# Tuning a nanobody against an Imm30 family immunity protein

The nanobody covers a largely helical surface of an Imm30 family immunity protein from Psychrobacillus, where exposed hydrophobic side chains lie among charged and polar ones.

Target sequence: MNVRSELKKIYSNRLLQSPTEVSEFEKALDNLINLGKTSIITELCMVFDDDTERYEVMFGLVHGIEHLYKESIEEGVYLIALAVPSIIDRAREWMEVLHFRILNHEQVRSIYANELTK

Starting binder: QVQLQESGGGTVQPGGSLKLSCSAAPERTFEIFLMGWFRQAPGQEREFVAGIGWSGGRTYYADSVKGRFTISRDNAMNAVYLQMNSVKAEDTAVYYCAALALDRGSGRVRLVLYWGQGTQVTVSS

Co-folded model of the target and the binder:
């Protein structure tokens, strides 16, 4: 599996405008998450888009990112913070969702707050 | 910078109500992204209470306060409010306003976290 190819595929299908786009998105997401690398979190965050037509399918990306950072919370939330400046204008609502899920998780919230004060 | 000022703390009886307010004064190049409330009881870590998105107004609550507390905002006044109803002894804490803001004036857009000074809420008979 080529990680860069899967990242391009999930990004290209992020608006979820057809059953084909949904299928390609979910398949690429499954492949990327099964790889299990926390290091790709910043690039996964680039996939969020407020113009997506399938909120429930895009929410799978939130769950996938959360799954990936379970193994290394500090690294994971750092990589999320790195993505924010690049995508906040395109994906503000999705960044709100991700951040409030972080804030509602005691352990993760404390670590993330420390990363933001650096 | 973003300056945050809380108000509205005080003593309230169990089952009673109290409303907290927080006003934000962001400097020109700062944009509020999220605002919320945290609280800290003596000897405990600061914990999330409630939050609100500044653009869409979506609200979030810790499980311990769902159904009892309501967060709201006034974007024109740069203010957020916490309506505390059916208060319990365990709600006794210092309540802190928090803001996540976008700093657009530093060459790169970055996210920065700001805290207020805190306001004491005491639930006692």
């Amino acid at each position: 599996m080529n990680v860069r190819s899967e990242l391009k595929k999930i990004y290209s299908n992020r608006l979820l405008q057809s059953p084909t786009e949904v299928s390609e998105f979910e398949k690429a997401l499954d492949n990327l998450i099964n790889l299990g690398k926390t290091s790709i979190i910043t690039e996964l965050c680039m996939v969020f888009d407020d113009d997506t037509e399938r909120y429930e399918v895009m929410f799978g990306l939130v769950h996938g990112i959360e799954h990936l950072y379970k193994e290394s919370i500090e690294e994971g939330v750092y990589l999320i913070a790195l993505a924010v400046p690049s995508i906040i204008d395109r994906a503000r609502e999705w960044m709100e969702v991700l951040h409030f899920r972080i804030l509602n998780h005691e352990q993760v919230r404390s670590i993330y707050a420390n990363e933001l004060t650096k | 910078q973003v300056q945050l000022q809380e108000s509205g703390g005080g003593t309230v009886q169990p089952g009673g109500s109290l409303k907290l307010s927080c006003s934000a004064a962001p400097e020109r190049t700062f944009e509020i992204f999220l605002m919320g409330w945290f609280r800290q009881a003596p000897g405990q870590e600061r914990e999330f209470v409630a939050g609100i998105g500044w653009s869409g107004g979506r609200t979030y609550y810790a499980d311990s306060v769902k159904g009892r507390f309501t967060i709201s905002r006034d974007n024109a006044m740069n203010a957020v409010y916490l309506q505390m109803n059916s208060v319990k002894a365990e709600d006794t804490a210092v309540y802190y306003c928090a803001a996540l803001a976008l700093d657009r004036g530093s060459g790169r857009v970055r996210l920065v976290l700001y805290w207020g000074q805190g306001t004491q809420v005491t639930v006692s008979s």

Initially, the binder's CDR1 lies against target M95, E96, H99 and F100, CDR2 also reaches F100, and CDR3 covers target V84, P85, I88, A113 and L116. Numbering is sequential along each chain, not an antibody scheme. The structures and all changes in binding come from computation, not experiment. Each variant is built on the best design so far, called the reference.

## 1. G53→L and L111→T

This pair ranks far worse than the starting design. In CDR3, L111 rests against target V84, H99 and L116; threonine leaves them and hydrogen-bonds to the target A81 backbone. In CDR2, L53 meets target E96, while binder F33 loses target M95 and E96. Lost hydrophobic packing and crowding near CDR1 are both plausible causes.

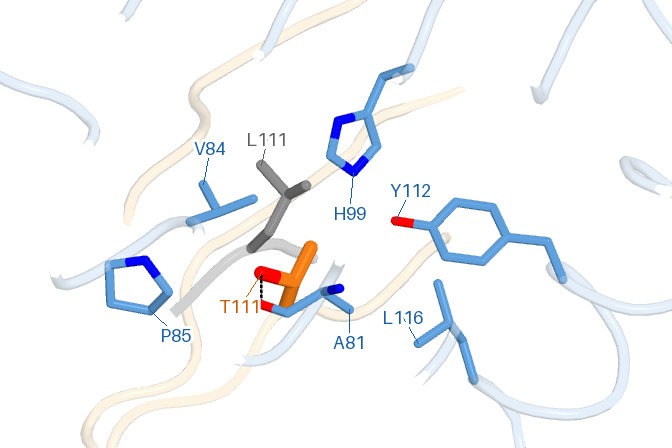
L111→T with target A81, V84, P85, H99 and L116, showing the old side chain in gray, the new in orange and target residues in blue. Throughout, dashed lines are the polar contacts of just the one model drawn; the text follows the consensus of the predictions, so the two can differ.

## 2. L102→R and L111→E

With these CDR3 substitutions, the nanobody is less likely to bind, by the model. R102 gives up target I88, and E111 hydrogen-bonds to target H99 but loses V84 and L116. The binder shifts, and its salt bridges rearrange. Charged side chains probably suit this hydrophobic patch poorly.

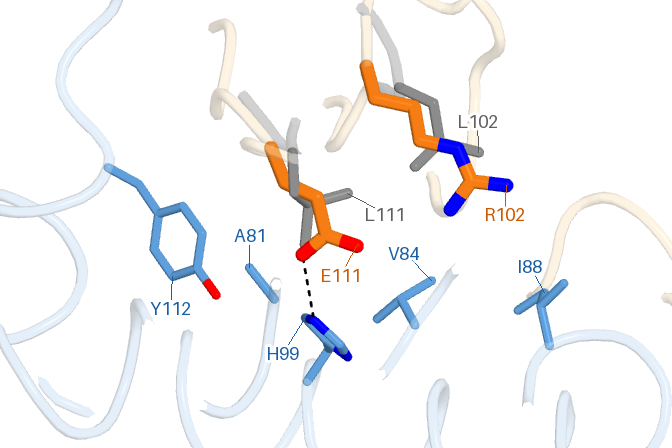
L111→E and L102→R with target A81, V84, I88 and H99, the old binder overlaid on the new pose.

## 3. L34→N and L111→I

Together these are expected to reduce affinity. I111 keeps leucine's partners, whereas N34 in CDR1 retains target F100 but loses E96 and H99. That points to the polar residue at 34, although isoleucine's shape at 111 could also matter.

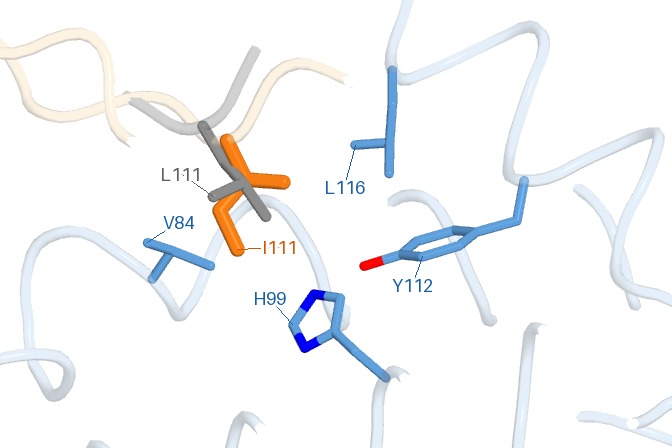
L111→I beside target V84, H99, Y112 and L116.

## 4. L113→A

This variant ranks worse. The CDR3 leucine sits against target A113, while alanine only grazes target Y112, probably leaving hydrophobic surface uncovered. Framework residue F38 also loses its contact with target R109.

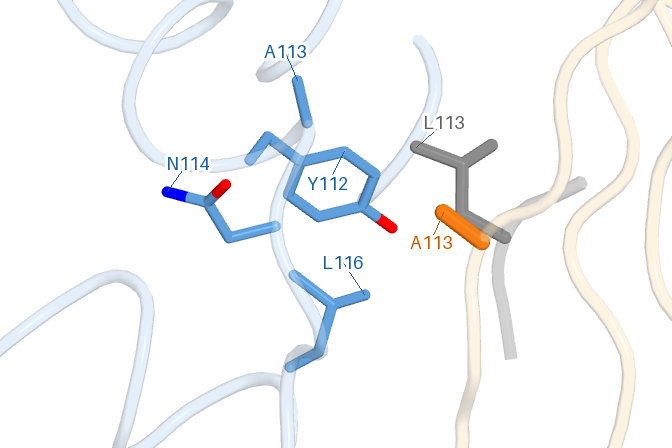
Binder L113→A near target Y112, A113, N114 and L116.

## 5. S55→T and G56→I

Predicted binding is about the same. These CDR2 positions originally just skim the target; now T55 contacts target R92 and I56 contacts target E93. Laying nonpolar groups against charged side chains seems to earn little, and the starting design remains the reference.

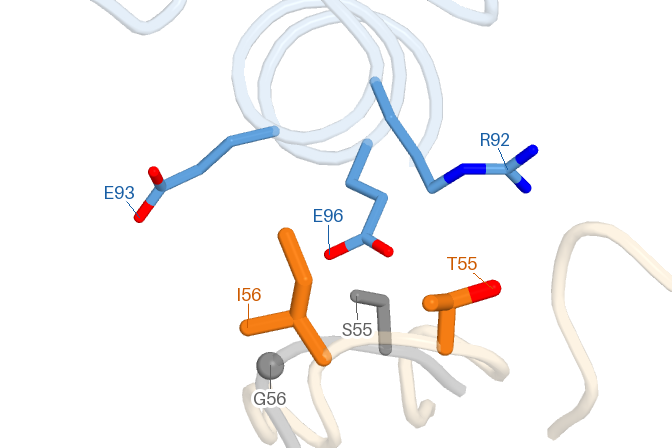
S55→T and G56→I with target R92, E93 and E96.

## 6. G51→P and Y60→W

The pair ranks about level with the reference and is not kept. In CDR2, proline meets target F100, which glycine hardly reaches, and W60 keeps F100 while adding target N104. Binder L34 loses target E96, so gains and losses may cancel.

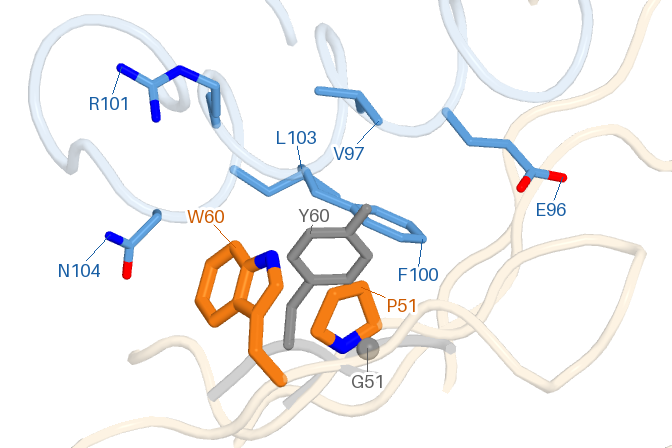
Y60→W and G51→P around target E96, F100, L103 and N104.

## 7. G56→S and L111→M

These substitutions are expected to enhance affinity, and both enter the reference. Serine gives CDR2 a side-chain hydrogen bond to target E96, which glycine cannot offer. M111 keeps target V84, H99 and L116, perhaps fitting them more flexibly than leucine. The hydrogen bond is the visible gain, but neither substitution is tested alone.

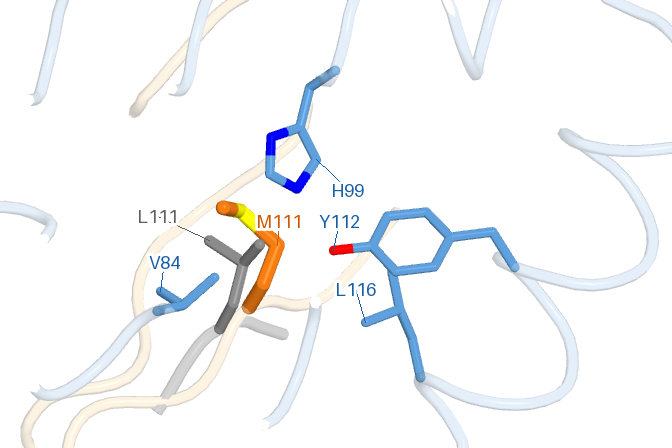
L111→M among target V84, H99, Y112 and L116.

## 8. R110→P

The model makes this variant less likely to bind than the new reference. R110 in CDR3 has no consistent target partner, whereas proline touches target A81, L82 and P85, and binder V109 loses P85. The added contacts do not explain the decline; proline may constrain the loop unfavorably.

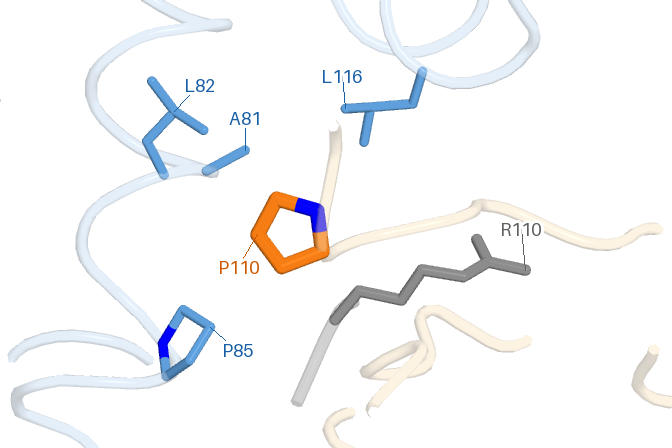
R110→P with target A81, L82, P85 and L116.

## 9. Y60→A and R104→Y

This combination ranks worse. A60 in CDR2 still touches target F100 but has no ring to lay against it. In CDR3, tyrosine removes arginine's repulsion from target R92, but also its salt bridge to target D89, and only brushes target I88. Losing either the ring or the bridge could be responsible.

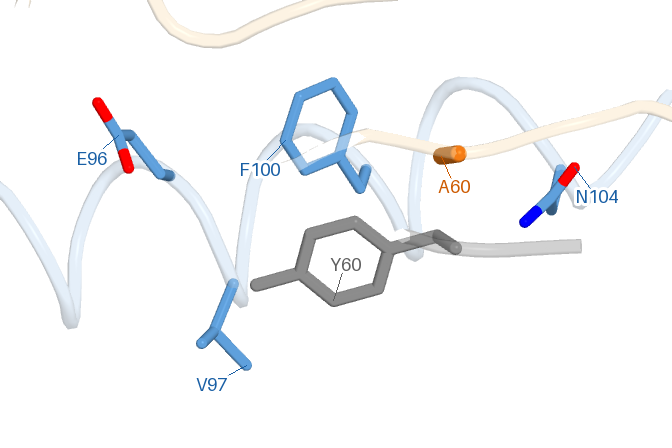
Y60→A near target E96, V97, F100 and N104.

## 10. M35→I

Expected affinity is essentially unchanged, so methionine stays. This CDR1 residue scarcely reaches target F100, and isoleucine makes no lasting contact, so there is apparently little at stake for the interface.

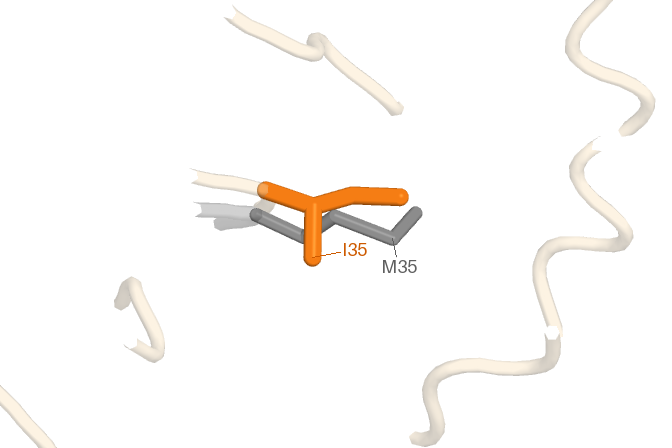
M35→I, with no target residue near enough to draw.

## 11. G51→N and L113→F

By the model, this variant is more likely to bind, and it becomes the reference. Where glycine offers almost nothing, N51 rests on target F100 and hydrogen-bonds to target N104. Binder F113 keeps target A113 and extends to L103 and L116, a hydrophobic setting that should suit its ring. Either substitution, or both, may supply the gain.

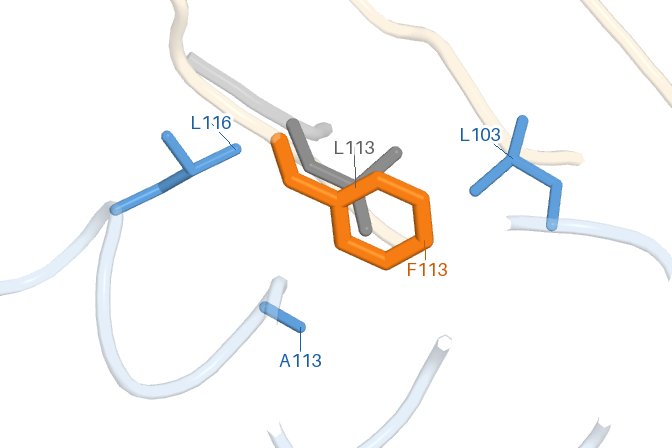
Binder L113→F with target L103, A113 and L116.

## 12. R110→P

On the updated reference, this substitution ranks far worse. Arginine only grazes target L116, while proline contacts target P85. Meanwhile, binder M111 loses target H99 and binder L100 loses target L103. As in variant 8, a restricted CDR3 backbone may cost more than proline's own contacts return.

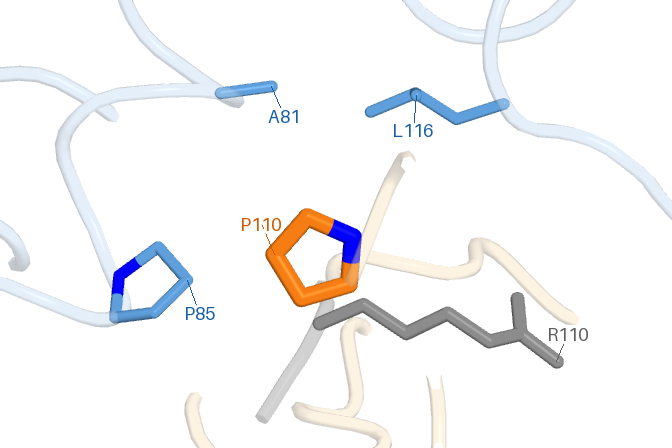
R110→P beside target A81, P85 and L116.

## 13. S56→Y and Y60→N

These CDR2 substitutions are expected to reduce affinity sharply. Y56 lies against target E93 and E96 without serine's hydrogen bond, and N60 touches target N104 instead of F100. Binder F113 also loses target L103. Giving up both the hydrogen bond and aromatic packing plausibly explains the large drop.

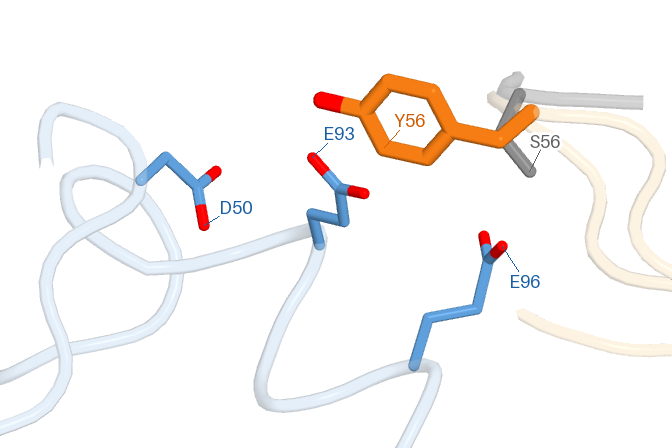
S56→Y with target D50, E93 and E96.

## 14. I52→V and S56→R

This CDR2 pair ranks worse. R56 forms a salt bridge with target E93 in place of serine's hydrogen bond to E96, and V52 loses a marginal contact with target F100. The bridge may be a poor trade, though the smaller valine could also alter the loop's support.

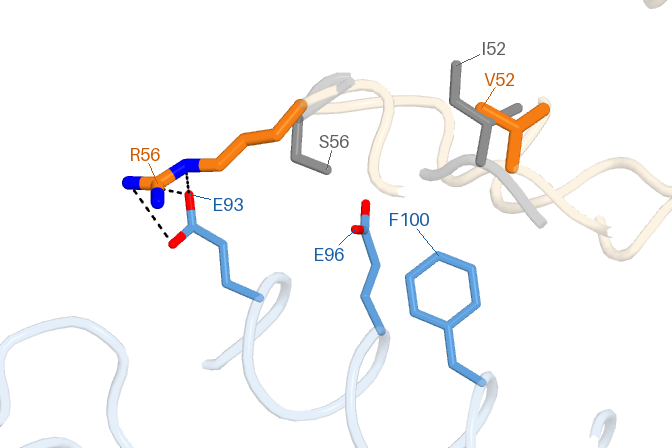
S56→R and I52→V near target E93, E96 and F100.

## 15. L34→I

This substitution is expected to enhance affinity and is carried forward. Isoleucine keeps target H99 and F100 while exchanging acidic E96 for hydrophobic L103, probably a better match. Its CDR1 neighbors adjust too: I32 gains a backbone hydrogen bond with target R92, and F33 trades target H99 for V84.

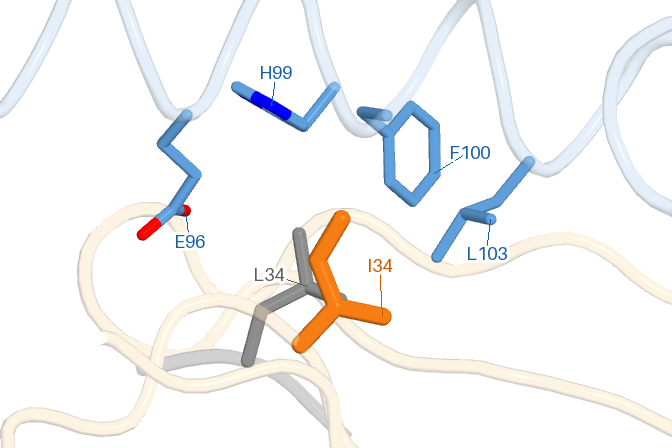
L34→I among target E96, H99, F100 and L103.

## 16. F33→N and F113→W

The model rates this variant far less likely to bind. In the reference, F33 in CDR1 covers target V84, I88, M95 and E96, and F113 in CDR3 covers target L103, A113 and L116. The variant cannot be placed reliably on the target, so its contacts are unknown. Removing one ring, enlarging the other, or both could be the cause.

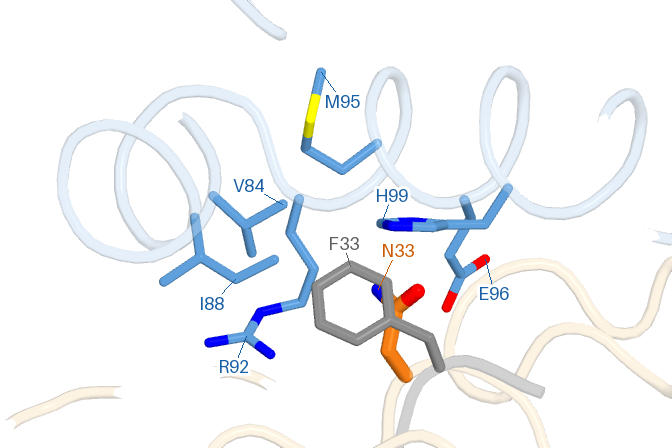
F33→N with target V84, I88, R92, M95, E96 and H99.

## The final design and what this target wants

The best design is variant 15, which carries L34→I, G51→N, G56→S, L111→M and L113→F. It ranks far better than the start, and its interface is predicted with confidence.

Final binder: QVQLQESGGGTVQPGGSLKLSCSAAPERTFEIFIMGWFRQAPGQEREFVANIGWSSGRTYYADSVKGRFTISRDNAMNAVYLQMNSVKAEDTAVYYCAALALDRGSGRVRMVFYWGQGTQVTVSS

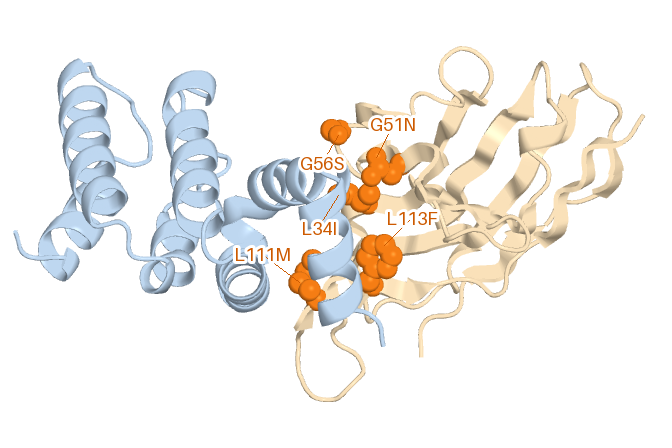
The final complex, with the target pale blue, the binder pale orange and side chains that differ from the start as orange spheres.

The predictions favor a hydrophobic center. Binder F33 and L102 cover the patch around target V84 and I88, while I34 and L100 meet target H99 and L103. Binder M111 spans target V84, H99 and L116, and F113 covers target L103, A113 and L116. Single substitutions support isoleucine over leucine at 34 and more bulk than alanine at 113; the other retained substitutions are supported only as pairs.

Around that center, the predictions favor compact hydrogen-bonding residues, with binder N51 facing target N104 and S56 facing target E96, plus an aromatic ring at 60 against target F100. Binder E31 keeps its salt bridge to target R92, though it is never varied.

They disfavor proline at binder position 110. With less certainty, because these changes come in pairs, they also disfavor polar or charged replacements at 33, 34, 102 and 111, small residues at 60, and tyrosine or arginine at 56. Extra contacts alone do not reliably improve predicted binding.